# Designing a minibinder against a chorismate mutase domain-containing protein

The target is a chorismate mutase domain-containing protein.

Target sequence: METPKLNALRDQINDIDEKMLQLLEQRFAIVKEVGMVKQAANLPVKDEAREQAVLTRLRGQVTDPSLKPAIQAIFQTIMDEAKKLE

Starting minibinder: SFLEELKGDGENPSMARQVSVEALEEYEIDPDALSEEDRRAVRRHYREIEEEFGPSYSSLSPAQKQRFLDRMEEFFDKLKAANQ

Structure prediction before any mutation:
């Protein structure tokens, strides 16, 4: 039997997961539009340098330094999947 | 202009120079508004990055990738603070 405190914490995590899903879908929709704009303007795809610059800035905004490796890995994966949609 | 220099006017810029151009944009730092001292710091920075990490980010080990991002973060955080 799970404790009431554990169940409450899991409910809070579930609520956060729903918000993260909504934000990820919004981000992917914008990336699709970026791809269309680049194609229409004949702009080259500049992926690696921009990705590293973005990771640099976002890592600098992490308040708990012990989370930086996890945040880096998560955002790298998000950017890798988004690139497939451009 | 300094921006044109960073982009490697007429040549292929190294990965470190390309990342520097993108990082200036991400940090909202106008390269042409930088002082001569800060321009020298940017040049020294990307040359040090080239020397330590080589020409390709994709060939770096996981530990080298983390160190690369640490070096970039440290430099551009300081540069932004000096140019607010």
């Amino acid at each position: 039997m799970e404790t009431p405190k554990l169940n409450a914490l899991r409910d809070q995590i579930n609520d956060i997961d729903e918000k993260m899903l909504q934000l990820l879908e919004q981000r992917f929709a914008i990336v699709k539009e970026v791809g269309m704009v680049k194609q229409a303007a004949n702009l080259p795809v500049k992926d690696e340098a921009r990705e590293q610059a973005v990771l640099t800035r976002l890592r600098g905004q992490v308040t708990d330094p012990s989370l930086k490796p996890a945040i880096q890995a998560i955002f790298q994966t998000i950017m890798d999947e988004a690139k497939k949609l451009e | 202009s300094f921006l044109e220099e960073l982009k490697g006017d007429g040549e292929n810029p190294s990965m470190a120079r390309q990342v520097s151009v993108e990082a200036l944009e991400e940090y909202e730092i106008d390269p042409d508004a930088l002082s001569e001292e800060d321009r020298r710091a940017v040049r020294r920075h990307y040359r040090e990055i080239e020397e330590e990490f080589g020409p390709s980010y994709s060939s770096l080990s996981p530990a080298q990738k983390q160190r690369f991002l640490d070096r970039m973060e440290e430099f551009f955080d300081k540069l932004k603070a000096a140019n607010q």

All structures and effects on binding described here come from computer prediction, not from experiments.

## Round 1: E22Y

Glu22, in the binder's second helix, forms salt bridges with target Lys46 and Arg50 and lies against Ala49. With tyrosine here, predicted affinity is essentially unchanged, so the starting design remains the template. The ring covers Ala49 and Arg50 and hydrogen-bonds to target Asp47, while binder Glu25 replaces Glu26 as a partner for Arg50. These gains may offset the lost charge pairs.

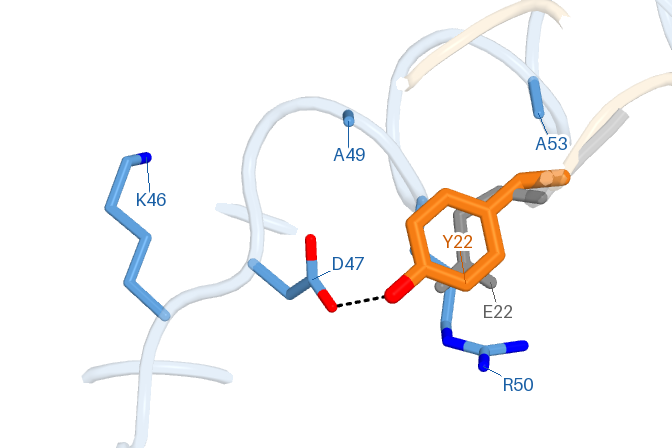
E22Y near target Lys46, Asp47, Ala49 and Arg50, with the old side chain gray, the new one orange and target residues blue. Each close-up shows one of several predicted models, with close polar atoms joined by dashes; only those that persist from model to model count as bonds in the text.

## Round 2: E22K

The same salt-bridging glutamate becomes lysine. This variant underperforms in silico and is dropped. Its placement on the target is too uncertain to read contacts from, but repulsion from target Lys46 and Arg50 is a plausible cause.

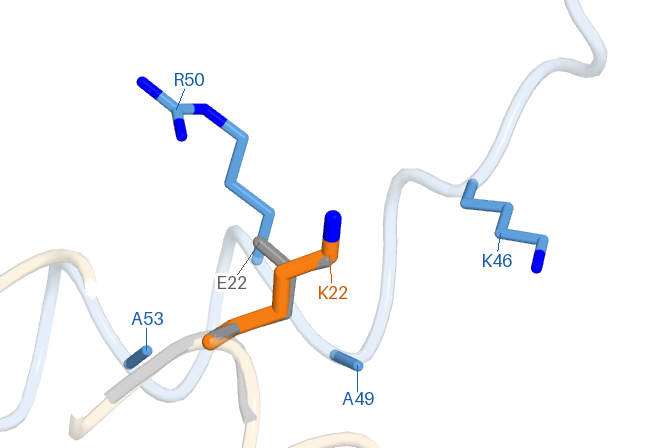
E22K with target Lys46, Ala49 and Arg50.

## Round 3: Q66A

Gln66, in the binder's fourth helix, only grazes target Arg59, Pro69 and Gln72. Trimming it to alanine leaves predicted binding about level, and the template stands. Alanine still brushes Arg59 and Gln72, so the glutamine was probably contributing little.

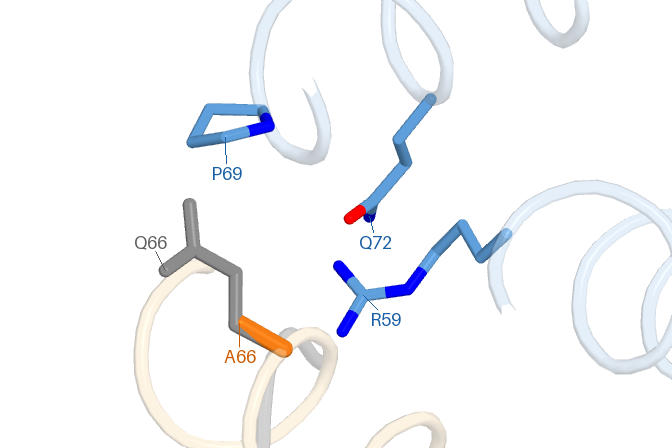
Q66A with target Arg59, Pro69 and Gln72.

## Round 4: M15F

Met15, in the binder's second helix, rests against target Glu48. The modelled interface improves with phenylalanine, and M15F enters the template. The ring reaches Ala49 as well as Glu48, and its rigid, flat face likely covers this stretch of target helix better than a flexible methionine.

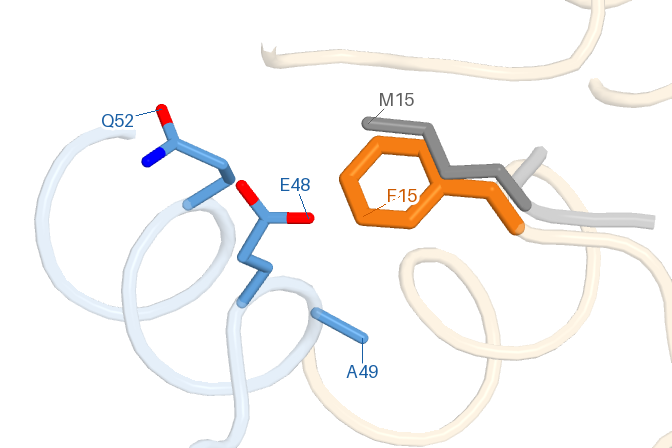
M15F with target Glu48, Ala49 and Gln52.

## Round 5: Q66E

In the new template, binder Gln66 hydrogen-bonds to target Arg59 and Gln72. Exchanging it for glutamate is predicted to boost binding, and the mutation is kept. Glu66 gives up those bonds and leans on target Pro69, while binder Glu73 gains contact with Thr56. A negative charge near Arg59 may help, but no new salt bridge appears to confirm that.

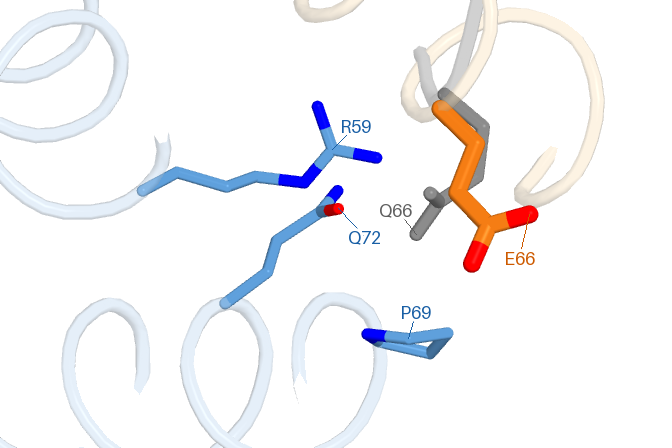
Q66E with target Arg59, Pro69 and Gln72.

## Round 6: F15R

Binder Phe15, now lying across target Glu48, Ala49 and Gln52, becomes arginine. Predicted affinity decreases, so phenylalanine stays. Arginine makes a salt bridge with Glu48 but loses the ring's packing, and binder Val19 slips off Ala53. An exposed ion pair seems poor compensation for that buried surface.

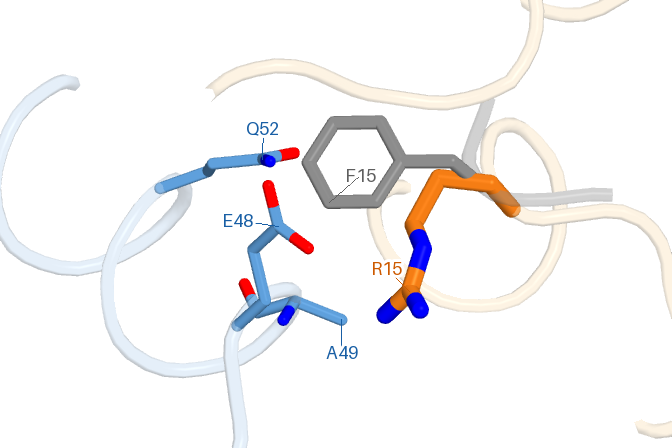
F15R with target Glu48, Ala49 and Gln52.

## Round 7: D77Q

Asp77, in the binder's fourth helix, has no lasting contact with the target. Glutamine performs about equally in silico and is not adopted here. It reaches the backbone of target Gly60, but a hydrogen bond at the rim may gain little over one to water.

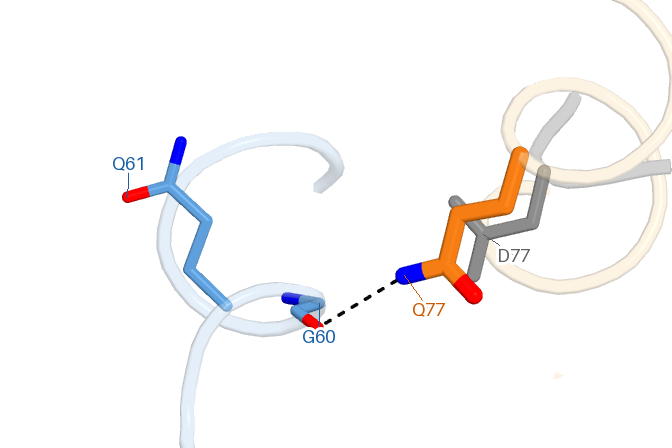
D77Q with target Gly60 and Gln61.

## Round 8: Q64E

Gln64, in the same binder helix, also makes no consistent target contact. Predicted binding holds steady with glutamate, and the template is unchanged. The new side chain stays clear of the target too, which probably explains the indifference.

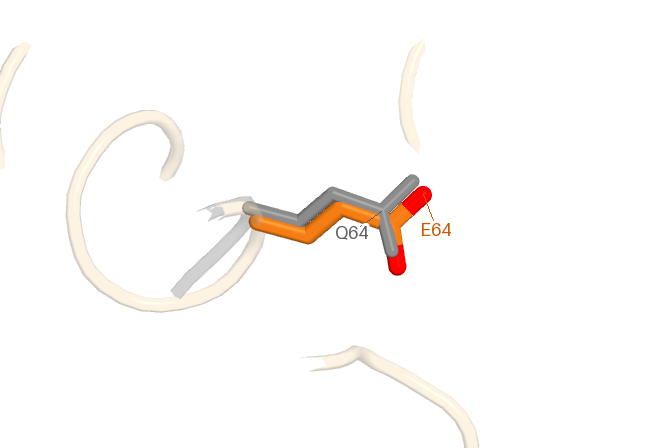
Q64E, with no target residue close enough to be drawn.

## Round 9: K7L, E22A and D77Q

Binder Lys7, in the first helix, and Asp77 have no stable target partners. Glu22 touches target Ala49 and pairs with Arg50, but also sits near the like-charged Asp47. The triple mutant is expected to be a stronger binder and becomes the template.

Leu7 meets target Pro44, Ala22 tucks against Arg50, and Gln77 bonds to the Gly60 backbone. Binder Gln18 and Val21 now contact Val45, and Gln18 hydrogen-bonds to the Lys46 backbone, although binder Glu26 loses its bridge to Arg50. A small, neutral residue 22 may let this target loop settle against the binder. D77Q alone was neutral, but the individual shares cannot be separated.

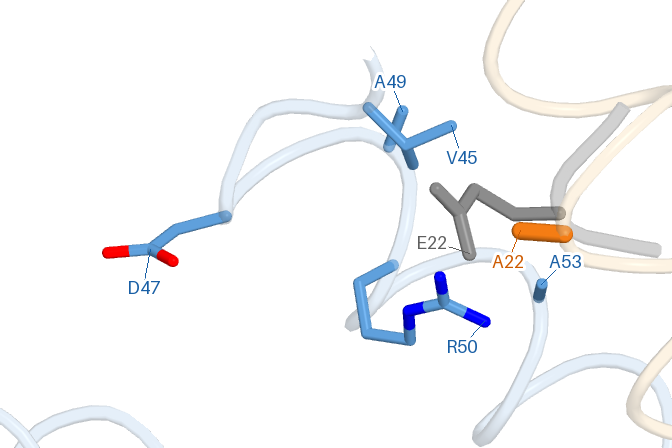
E22A with target Val45, Asp47, Ala49 and Arg50.

## Round 10: M72L

Met72, in the binder's fourth helix, sits against target Thr56. With leucine the modelled interface deteriorates, and methionine is retained. Leucine still touches Thr56, but binder Phe15 and Val19 lose Gln52, and Val19 also loses Ala53. The branched side chain may shift how the binder's helices sit on the target.

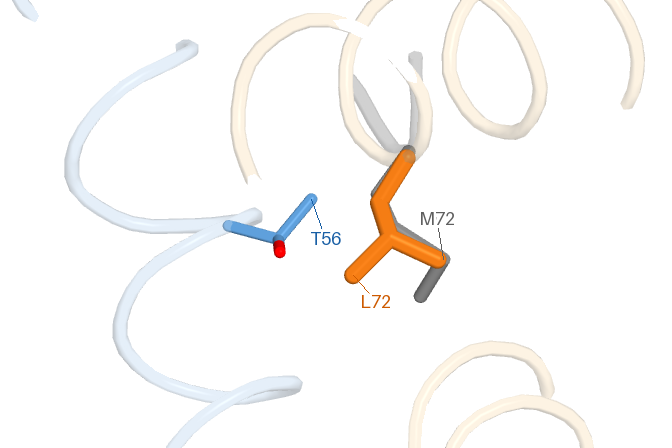
M72L with target Thr56.

## Round 11: L7I, F15N and A23L

In the binder, Leu7 contacts target Pro44, Phe15 covers Glu48, Ala49 and Gln52, and Ala23, in the second helix, just skims Ala53. Together these mutations are predicted to diminish binding, and none is kept. Ile7 leaves Pro44, Asn15 offers only a hydrogen bond to Gln52, and Leu23 presses against Ala53 and Thr56. Binder Gln18 also releases the target loop. The lost packing probably outweighs the gains, though no single mutation can be blamed.

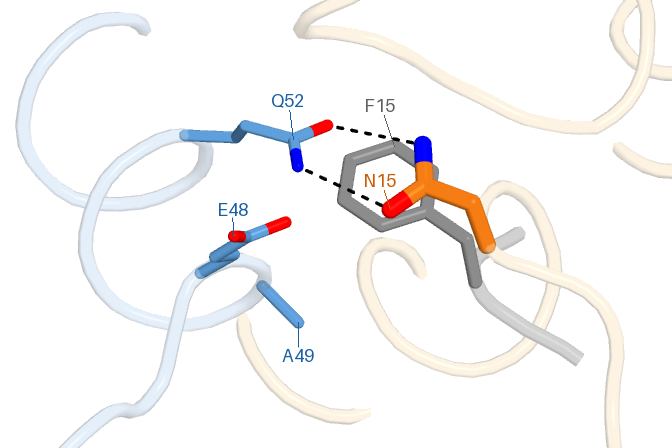
F15N with target Glu48, Ala49 and Gln52.

## Round 12: A22Y

Binder Ala22, which contacts target Arg50, becomes tyrosine. The variant underperforms in silico and is set aside. The ring meets Asp47, Ala49 and Arg50 as in round 1, but binder Leu7 and Gln18 lose their hold on the Pro44–Lys46 loop. Tyrosine may have matched glutamate earlier because those loop contacts were not yet there to lose.

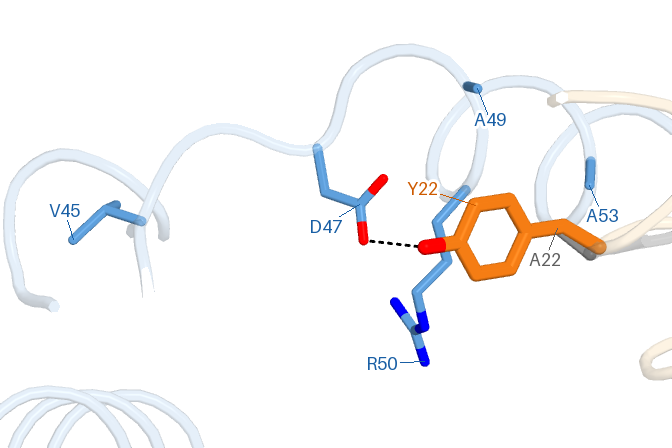
A22Y with target Val45, Asp47, Ala49 and Arg50.

## Round 13: A23I

Binder Ala23, at the edge of contact with target Ala53, is enlarged to isoleucine. Predicted affinity falls, so alanine remains. Isoleucine reaches Ala53 and Thr56, but binder Val19 leaves Ala53, Glu26 packs less against Arg57, and Tyr27 loses its hydrogen bond to the Thr56 backbone. The added bulk seems to wedge the helices apart, which would also fit the leucine in round 11.

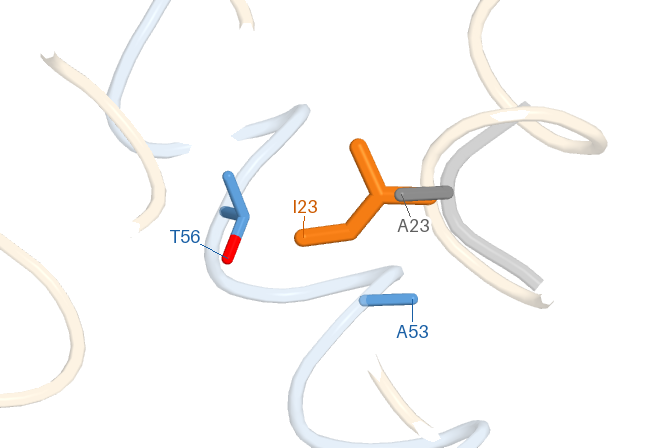
A23I with target Ala53 and Thr56.

## Round 14: Q18L

Gln18, in the binder's second helix, lies against target Val45 and hydrogen-bonds to the Lys46 backbone. The leucine variant is expected to be a weaker binder and is discarded. Leucine cannot make that bond and merely brushes Ala49, while binder Leu7 and Val21 lose Pro44 and Val45. The glutamine amide appears to hold the loop in place for its neighbours.

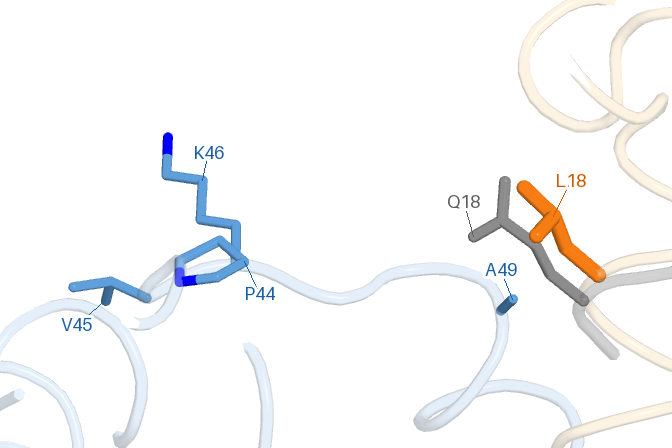
Q18L with target Pro44, Val45, Lys46 and Ala49.

## Round 15: F15S

Serine replaces the binder ring that spans target Glu48, Ala49 and Gln52. Predicted affinity decreases sharply, and the template keeps Phe15. Serine makes no sustained contact, presumably because it is too short to cover this patch.

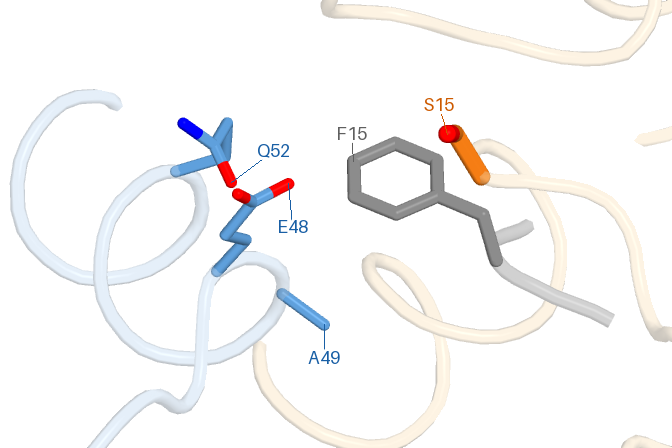
F15S with target Glu48, Ala49 and Gln52.

## Round 16: Y27W, E66Q and L69D

Tyr27, in the binder's second helix, lies along target Thr56 and Arg57 and bonds to the Thr56 backbone. In the fourth helix, Glu66 lightly touches target Arg59, Pro69 and Gln72, while Leu69 nestles among Leu55, Thr56, Arg59 and Gln72. The modelled interface deteriorates severely, and all three mutations are rejected.

Trp27 keeps the packing but not the hydrogen bond, and Gln66 only grazes Arg59. Asp69 bonds to Gln72 but abandons Leu55 and Thr56, and binder Phe15, Val19 and Phe68 all lose Gln52. A charge in a leucine's niche is a likely cost, though the set also reverses round 5.

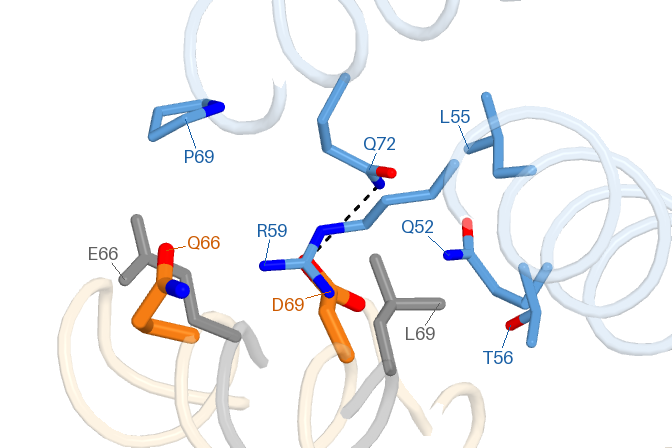
L69D and E66Q with target Leu55, Thr56, Arg59, Pro69 and Gln72.

## Round 17: V19Y, F68E and L69W

Val19, in the binder's second helix, contacts target Ala49, Gln52 and Ala53. Phe68, in the fourth, also rests on Gln52, and Leu69 fills its niche beside Leu55. This combination is predicted to diminish binding greatly and is not carried forward.

Tyr19 bonds to Thr56 but leaves Ala49, Glu68 has no steady partner, and Trp69 trades Leu55 and Thr56 for Gln52. Binder Glu73 also loses packing against Thr56 and Arg59. Larger rings and a new charge probably disrupt a close fit, but their effects are entangled.

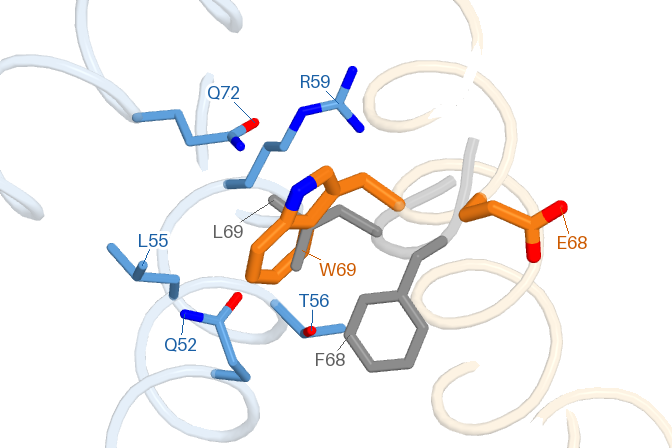
L69W and F68E with target Gln52, Leu55, Thr56, Arg59 and Gln72.

## Round 18: F15M

Binder Phe15, still over target Glu48, Ala49 and Gln52, reverts to methionine. The reversion underperforms in silico, so phenylalanine stays. Methionine finds no stable contact, and binder Val19 loses Ala53. As round 4 suggested, hydrophobicity alone seems insufficient without the ring's shape.

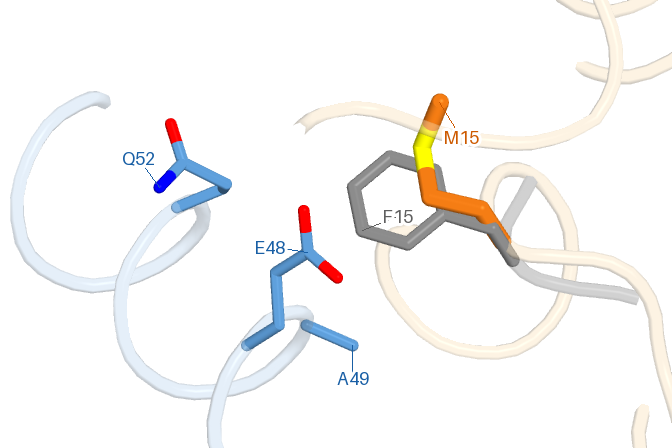
F15M with target Glu48, Ala49 and Gln52.

## Round 19: Y57H

Tyr57, in a binder loop, lies against target Glu48 and Gln52 and hydrogen-bonds to the latter. Histidine leaves predicted affinity much the same, and tyrosine is retained. The smaller ring preserves those contacts and adds a hydrogen bond to Glu48, suggesting that either polar aromatic fits.

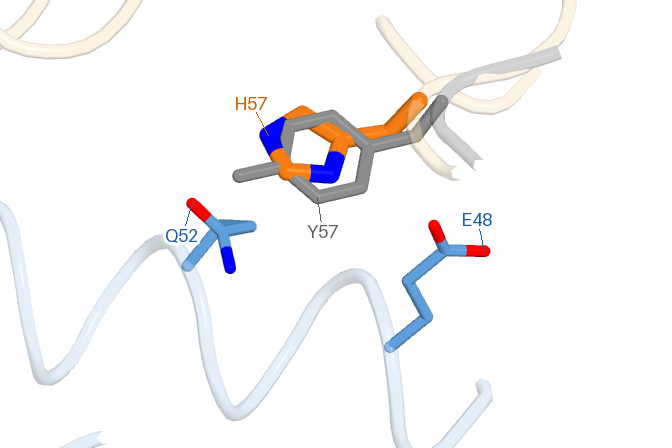
Y57H with target Glu48 and Gln52.

## What this target wants

The best design is the round 9 template, carrying K7L, M15F, E22A, Q66E and D77Q. It far outperforms the starting design in silico, and its interface is modelled with confidence.

Final sequence: SFLEELLGDGENPSFARQVSVAALEEYEIDPDALSEEDRRAVRRHYREIEEEFGPSYSSLSPAQKERFLDRMEEFFQKLKAANQ

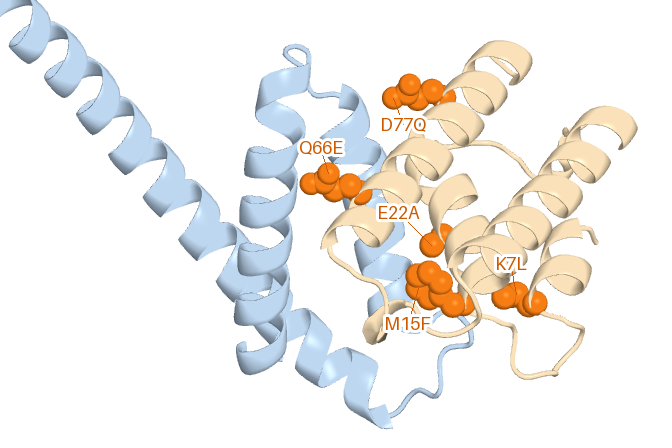
The final complex, with the target pale blue, the binder pale orange and side chains that differ from the start as orange spheres.

The predictions favor close packing along the target helix from Glu48 to Gly60. Binder position 15 does best with phenylalanine, ahead of methionine, arginine and serine. Binder Val19, Phe68, Leu69 and Met72 supply the other nonpolar contacts, though only Met72 was tested alone. Tyr27 and a polar ring at 57 combine packing with hydrogen bonds.

At the target's Pro44–Lys46 loop, the models favor a hydrogen-bonding glutamine at binder position 18, supported by Leu7 and Val21, with small residues at 22 and 23. Acidic binder residues answer the target's basic ones: Glu25 pairs with Arg50, Glu26 with Arg57, Asp70 with Arg59, and Glu73 with Arg59 and Lys68. Glutamate is also preferred at 66, while single mutations at 64 and 77 matter little.

The predictions argue against lysine at 22, bulk at 22 or 23, branching at 72, and trading close packing for an isolated polar contact.